# Point mutations in a nanobody designed against RssB

The starting design is a 119-residue nanobody (VHH) directed at the swarming motility regulation protein RssB from Pseudomonadota. The target sequence may represent a single domain.

Target: MASYWWTRRRASVALSQSEYRTLLALMQRRGRTVSREQLEHDVYGASVALESNTVAVYVHQLRRKLGDDLIETVHGYGYRIGQEGA

Starting design: QVQLVESGGGLVQAGGSLRLSCGASGTIFSILTMGWYRQASGKQRELVASITDRGVTRYADSVKGRFTISRDNAKNTVYLQMNSLKPEDTAVYYCKALFLKPNVVELYWGQGTQVTVSS

Modelled complex:
Amino acid sequence: MASYWWTRRRASVALSQSEYRTLLALMQRRGRTVSREQLEHDVYGASVALESNTVAVYVHQLRRKLGDDLIETVHGYGYRIGQEGA
Amino acid sequence: QVQLVESGGGLVQAGGSLRLSCGASGTIFSILTMGWYRQASGKQRELVASITDRGVTRYADSVKGRFTISRDNAKNTVYLQMNSLKPEDTAVYYCKALFLKPNVVELYWGQGTQVTVSS
């Protein structure tokens, strides 16, 4: 067993479909704040009103899996990856 | 296959400066973030600084005002300018990168580069 632990830190982090759709929606709009409602439509579509989970659950899971520096909460509005405008 | 190449570490006296570089090479489709973590002997690895593909930065409280992360968008390279170095900055500094694929995020760490700050 070699001391190449950094190569064992190369990981493929699987995402649930809901987590992936959440991340993709944020990445498609990186640099812009995405409202909670927009994320819910991207993840659930027409069934958004019937879902018991909020997208906050998926954002939490993404932060746990990928690090807490990826997705920013814009309090009172939604989430973003990256900063609006340069 | 993605590789992260780190450079710029070394020995420096307190109050000095170093600049670390981390370049990502290989097939690169979508970079979520790149950044730097450090691990001092006997301590847990901690975030030092990170930057998104759109330039949103984050810093550990212990380095704010002294360290600056930046990126070269054309080269998929990030830099960490470390000023006013202190002995407590001594650690192995690791580059980290996240890349997006369908339903998967690839997480990569570099090998690390030693930074030693003498008093």
């Amino acid at each position: 067993m070699a001391s190449y632990w950094w190569t064992r830190r190369r990981a493929s982090v699987a995402l649930s479909q809901s987590e992936y759709r959440t991340l993709l929606a944020l990445m498609q709009r990186r640099g812009r704040t995405v409202s909670r409602e927009q994320l819910e439509h991207d993840v659930y579509g027409a069934s958004v009103a019937l879902e018991s989970n909020t997208v906050a659950v998926y954002v939490h899971q993404l932060r746990r899996k990928l690090g807490d520096d990826l997705i920013e909460t814009v309090h009172g509005y939604g989430y973003r990856i990256g900063q609006e405008g340069a | 296959q993605v590789q992260l190449v780190e450079s710029g570490g070394g020995l420096v006296q307190a109050g000095g400066s170093l600049r670390l570089s981390c370049g990502a090479s290989g097939t690169i489709f979508s970079i979520l973030t790149m950044g730097w973590y450090r691990q001092a002997s006997g301590k847990q690895r901690e975030l030092v600084a990170s930057i998104t593909d759109r330039g949103v930065t984050r810093y550990a409280d212990s380095v704010k005002g002294r360290f600056t992360i930046s990126r070269d968008n054309a080269k998929n390279t990030v830099y960490l300018q470390m000023n006013s170095l202190k002995p407590e900055d001594t650690a192995v500094y690791y580059c980290k990168a996240l890349f997006l694929k369908p339903n998967v995020v690839e997480l990569y760490w570099g090998q690390g580069t030693q930074v030693t700050v003498s008093s």

Numbering is sequential along each chain and follows no antibody scheme. All structures and binding effects described here are computational predictions, not measurements.

The binder's CDR3 runs alongside a target strand, with Asn103, Val105 and Leu107 forming backbone hydrogen bonds to target Leu15, Val13 and Ala11, respectively. Binder Leu100 and Leu32 rest on the target helix bearing Tyr20 and Met27. In CDR2, Asp53 forms a salt bridge with target Arg30. Each variant is compared with the parent sequence, meaning the best design at that point.

## p.Arg54Phe

For p.Arg54Phe, the predicted binding verdict is strongly unfavorable. Arg54 in CDR2 lies against Arg30 in a target loop. An aromatic ring could in principle stack on that arginine, but the variant yields no reliable binding geometry, so its contacts cannot explain the loss. The parent sequence is retained.

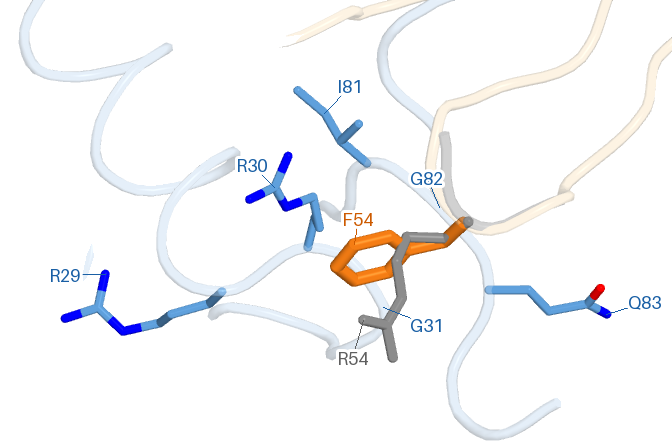
Binder p.Arg54Phe is overlaid on the parent pose near target Arg30 and Gly31, with the old side chain gray, the new one orange and target residues blue. Dashes in these pictures mark polar contacts in a single prediction; the text counts only contacts that most of the models share.

## p.Val104Thr

The binder is altered by p.Val104Thr, and its predicted grip stays about as it was. Both residues sit against target Ser12 from CDR3, while new contacts appear elsewhere with target Gly31 and Trp5. Threonine shares valine's branched, strand-friendly shape, which may be sufficient here. Val104 is kept.

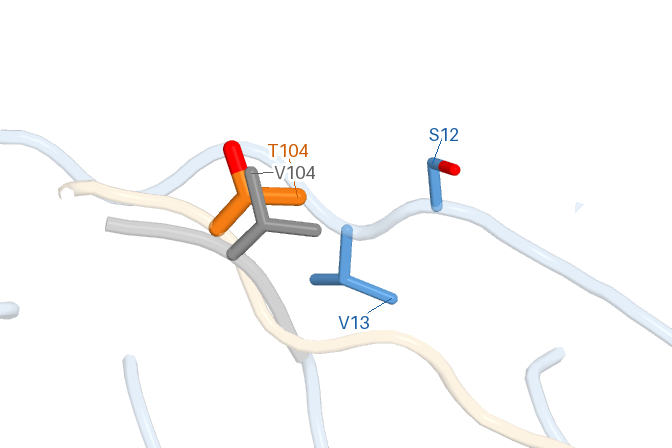
Binder p.Val104Thr is shown with target Ser12 and Val13.

## p.Leu100Met

If the binder undergoes p.Leu100Met, the complex is expected to form about as readily. Leu100 in CDR3 contacts target Tyr20, and the longer methionine also reaches Leu23 and Leu24. The wider coverage brings no clear gain, perhaps because a more flexible side chain costs more to immobilize. The mutation is not adopted.

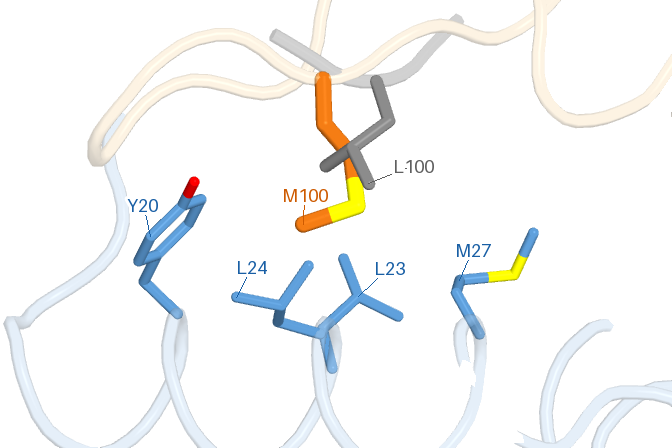
Binder p.Leu100Met is shown with target Tyr20, Leu23, Leu24 and Met27.

## p.Phe99Pro

The computed verdict on p.Phe99Pro is highly unfavorable. Phe99 makes no persistent contact with the target, yet the variant cannot be placed with confidence. Proline removes a backbone NH and restricts the chain, so it may distort CDR3. Phe99 stays.

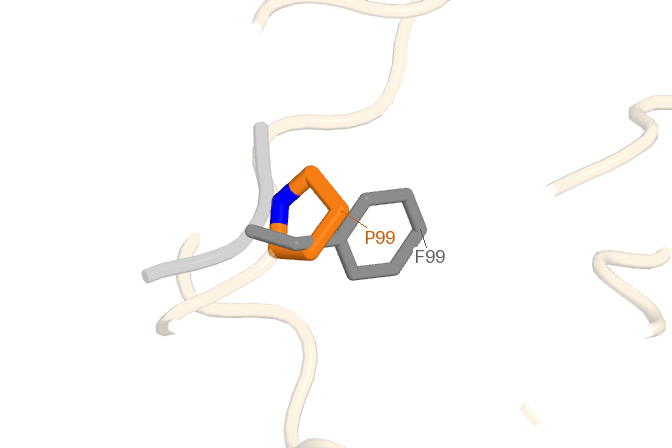
Binder p.Phe99Pro is overlaid on the parent pose, with no target residue near enough to be drawn.

## p.Asn103Leu

Introducing p.Asn103Leu tightens the predicted grip. Asn103 in CDR3 hydrogen-bonds to target Gln17 and touches Tyr20. Leucine gives up that bond but packs against both residues and preserves the backbone pairing with Leu15. Framework Trp109 also gains a backbone hydrogen bond to target Arg9. Nonpolar packing at this end of the helix appears to be worth more than the polar contact. This variant becomes the parent sequence.

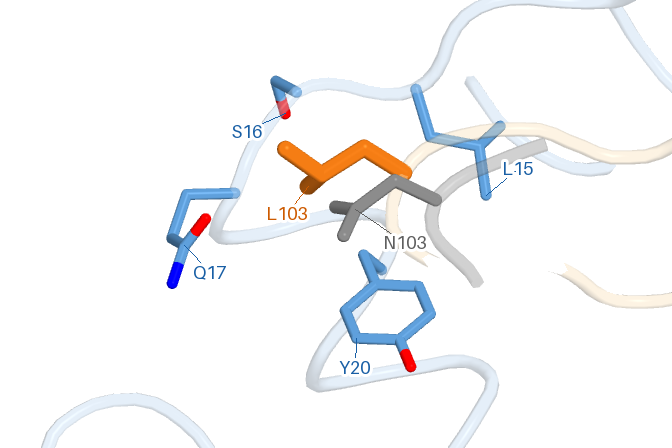
Binder p.Asn103Leu is shown with target Leu15, Gln17 and Tyr20.

## p.Val56Ser

With p.Val56Ser, the complex is predicted to form more readily. In the current parent sequence, Val56 of CDR2 touches target Gly31, Gly82 and Gln83, whereas serine touches only Gly82. The reduced contact does not itself explain the gain, although a small polar residue may fit more easily against these loops. The mutation is carried forward with Leu103.

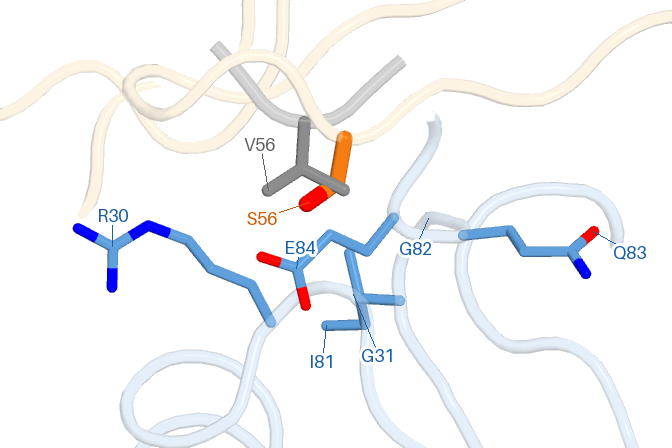
Binder p.Val56Ser is shown with target Gly31, Gly82 and Gln83.

## p.Arg54Phe in the Ser56/Leu103 background

Looking at p.Arg54Phe in this background, the predicted verdict is strongly unfavorable. Phenylalanine removes the pairing of like charges with target Arg30 and packs against Arg30 and Gly31. However, binder Thr52 and Asp53 lose their packing on Arg30, and Thr57 loses its backbone hydrogen bond with target Gln83. New polar contacts, including a salt bridge from binder Lys96 to target Asp69, do not compensate. The ring probably unsettles the rest of CDR2, and Arg54 is retained.

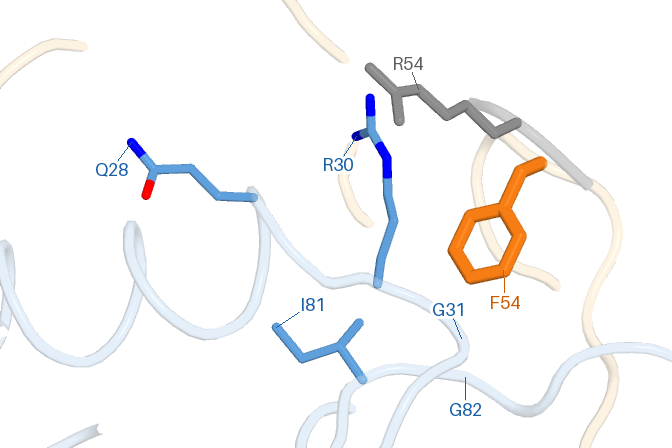
Binder p.Arg54Phe is shown with target Gln28, Arg30 and Gly31.

## p.Glu106Asp

The mutation p.Glu106Asp leaves the modelled grip essentially unchanged. Glu106 in CDR3 both hydrogen-bonds to and packs against target Ser12. The shorter aspartate keeps only the bond, and binder Val105 loses contact with target Leu15. Either acid seems adequate here, and the parent sequence stands.

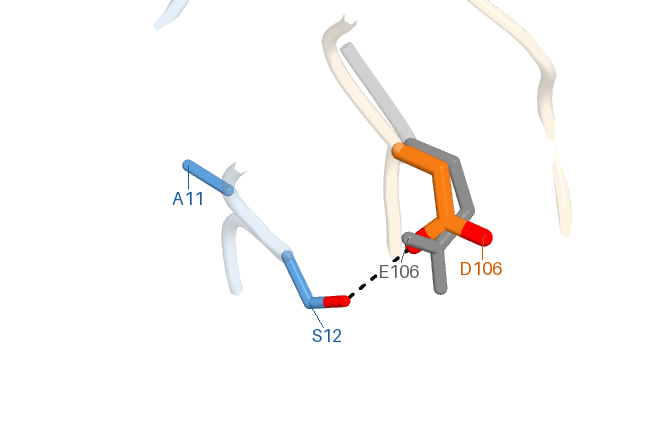
Binder p.Glu106Asp is shown with target Ala11 and Ser12.

## p.Val105Leu

If the binder carries p.Val105Leu, the complex is expected to form far less readily. Val105, in the middle of the paired CDR3 strand, packs against target Leu15 and Leu66. Leucine retains Leu66 and the backbone bond to Val13 but loses Leu15. Despite new framework contacts with target Trp6 and Arg9, other contacts with Asp69, Arg30 and Gly82 disappear. The site may be too tight for the larger residue, and the variant is discarded.

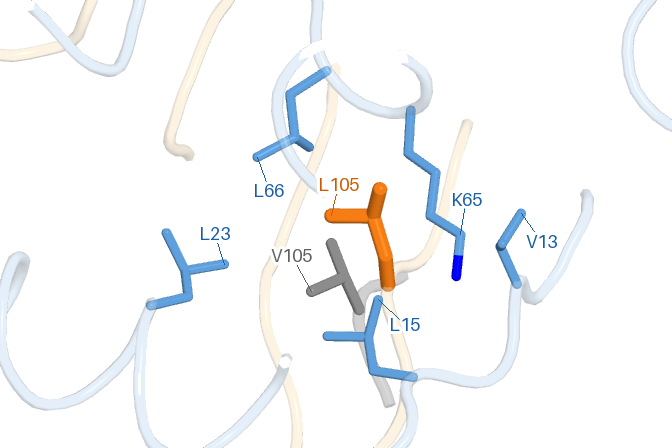
Binder p.Val105Leu is shown with target Val13, Leu15 and Leu66.

## p.Leu32Ile

For p.Leu32Ile, the computed binding verdict is favorable. Leu32 in CDR1 now touches target Leu23 and Met27, while isoleucine touches only Met27. Framework Trp109 gains a contact with target Trp6. These changes offer no clear explanation, though branching nearer the backbone may seat CDR1 better. Ile32 joins Ser56 and Leu103 in the parent sequence.

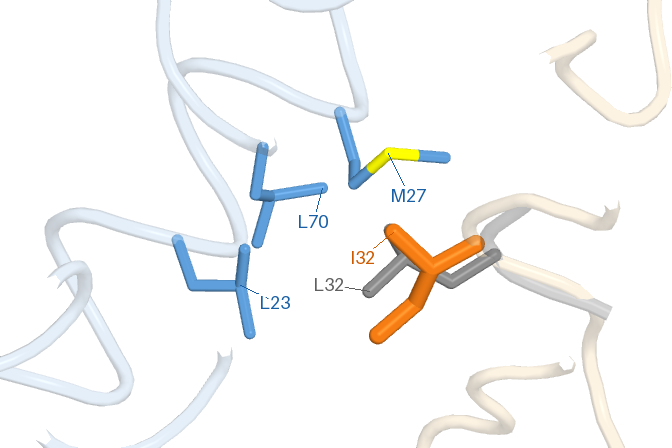
Binder p.Leu32Ile is shown with target Leu23, Met27 and Leu70.

## p.Arg54Phe in the Ile32/Ser56/Leu103 background

When this parent sequence is altered by p.Arg54Phe, its predicted grip is greatly loosened. The ring again contacts target Arg30 and Gly31, and again the Thr52 contact with Arg30 and the Thr57 backbone bond to Gln83 are lost. Binder Val105 also leaves target Leu15. The recurring losses suggest that the arrangement of CDR2 matters more than the apparent charge repulsion. Arg54 remains.

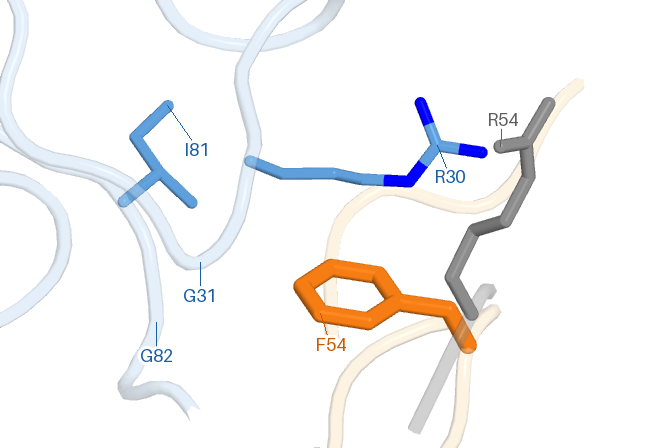
Binder p.Arg54Phe is shown with target Arg30, Gly31, Ile81 and Gly82.

## p.Thr52Gln

With p.Thr52Gln, the complex is predicted to form much less readily. Thr52 in CDR2 packs against target Arg30 and Ile81, whereas glutamine only grazes these residues and Gly82. Binder Ser56 gains a hydrogen bond to the backbone of target Gln83, but Thr57 loses its own, and contacts with target Glu72 and Leu70 disappear. A long, flexible amide seems a poor substitute for compact threonine here. The mutation is dropped.

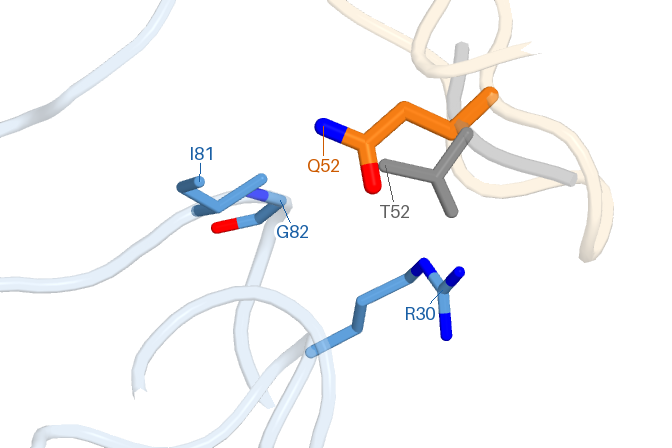
Binder p.Thr52Gln is shown with target Arg30, Ile81 and Gly82.

## p.Leu103Ile

The predicted verdict on p.Leu103Ile is unfavorable. Isoleucine keeps the backbone bond to target Leu15 and the packing on Tyr20, but no longer reaches Gln17. An added contact between binder Trp109 and target Arg9 does not offset this. Together with the asparagine comparison, the result suggests that leucine's shape matters as well as its hydrophobicity. Leu103 is kept.

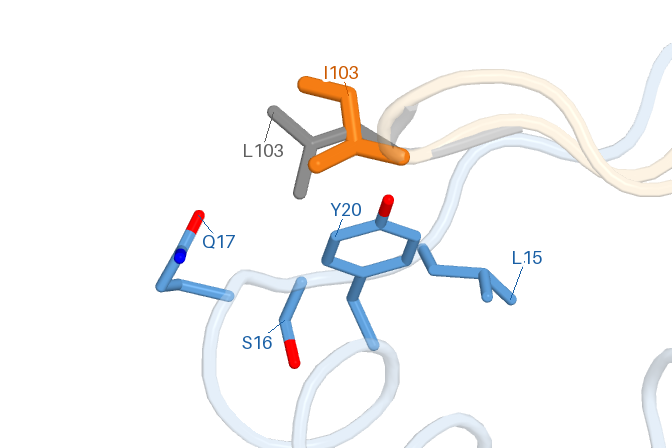
Binder p.Leu103Ile is shown with target Leu15, Gln17 and Tyr20.

## p.Tyr108Phe

After p.Tyr108Phe, the computed grip remains about the same. Both rings, at the end of CDR3, lie against target Arg10, so the tyrosine hydroxyl appears dispensable. The parent sequence is unchanged.

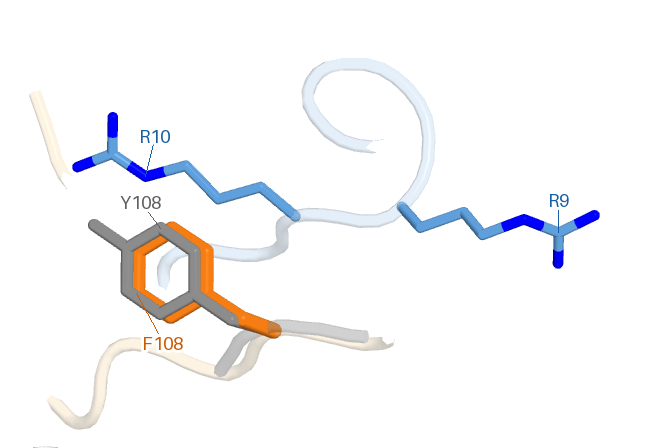
Binder p.Tyr108Phe is shown with target Arg9 and Arg10.

## p.Asp53Leu

If the binder undergoes p.Asp53Leu, the complex is expected to form far less readily. Asp53 packs against target Arg30 and forms a salt bridge with it, while leucine makes only marginal contact. Neighboring Arg54 also loses its packing on Arg30. Binder Leu100 gains target Leu24 and Met27, but this apparently cannot replace the charge pair. Asp53 is retained.

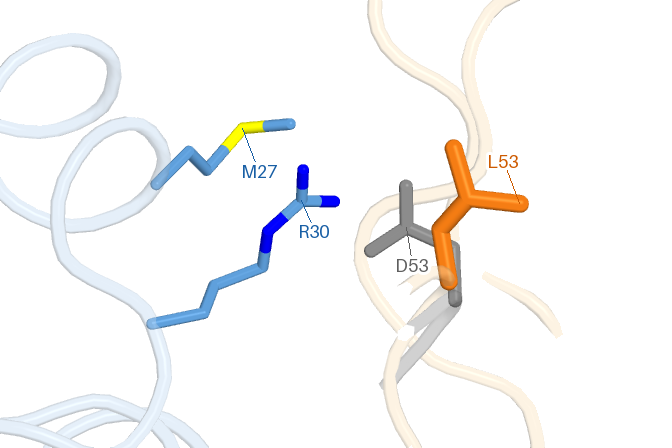
Binder p.Asp53Leu is shown with target Met27 and Arg30.

## p.Val105Leu in the Ile32/Ser56/Leu103 background

Looking at p.Val105Leu in this background, the modelled binding verdict is strongly unfavorable. Leucine again loses target Leu15 while keeping Val13 and Leu66, and it now reaches Trp5 and Leu23. The binder shifts on the target: Leu100 gains helix contacts, but Leu47 leaves target Asp69, and Ser56 and Thr57 leave Gln83. The extra bulk seems to be accommodated at the expense of distant contacts. Val105 stays.

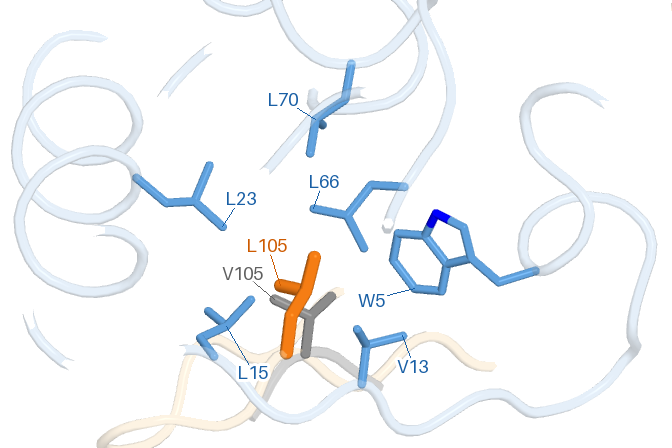
Binder p.Val105Leu is shown with target Trp5, Val13, Leu15, Leu23 and Leu66.

## The final design

The best design carries p.Leu32Ile/p.Val56Ser/p.Asn103Leu. It is predicted to bind far better than the starting design, and its interface is modelled with confidence.

Final design: QVQLVESGGGLVQAGGSLRLSCGASGTIFSIITMGWYRQASGKQRELVASITDRGSTRYADSVKGRFTISRDNAKNTVYLQMNSLKPEDTAVYYCKALFLKPLVVELYWGQGTQVTVSS

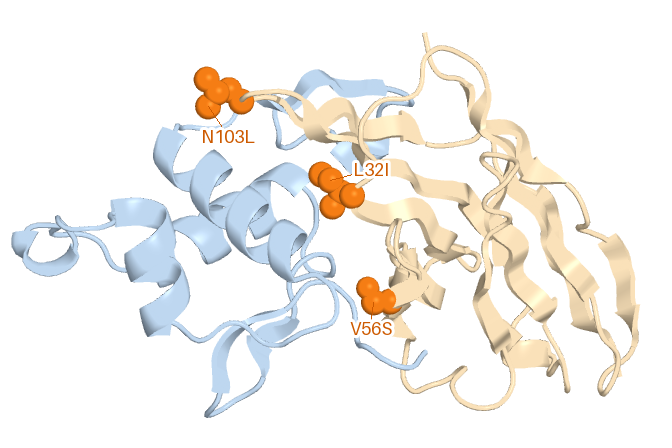
The final complex is shown with the target pale blue, the binder pale orange and the side chains at positions 32, 56 and 103 as orange spheres.

## What the target asks of a binder

The predictions favor a CDR3 whose backbone pairs with target Ala11, Val13 and Leu15, extended by framework Trp109 at Arg9. Along this strand, they prefer compact valine at binder position 105, against target Leu15 and Leu66, and leucine at 103, against Gln17 and Tyr20. In CDR1, isoleucine at 32 is preferred over leucine beside target Met27.

Around target Arg30, the predictions favor compact Thr52, acidic Asp53 and Arg54, despite the last residue's like charge. A small serine at 56 and the Thr57 backbone bond to target Gln83 complete this patch. Binder positions 100, 104, 106 and 108 tolerate the conservative replacements examined, without clear gain.

The mutations to avoid, on these predictions, are glutamine at 52, leucine at 53 or 105, phenylalanine at 54, proline at 99 and isoleucine at 103. Additional local contacts offer little when they come at the cost of the CDR2 arrangement or the fit of the CDR3 strand.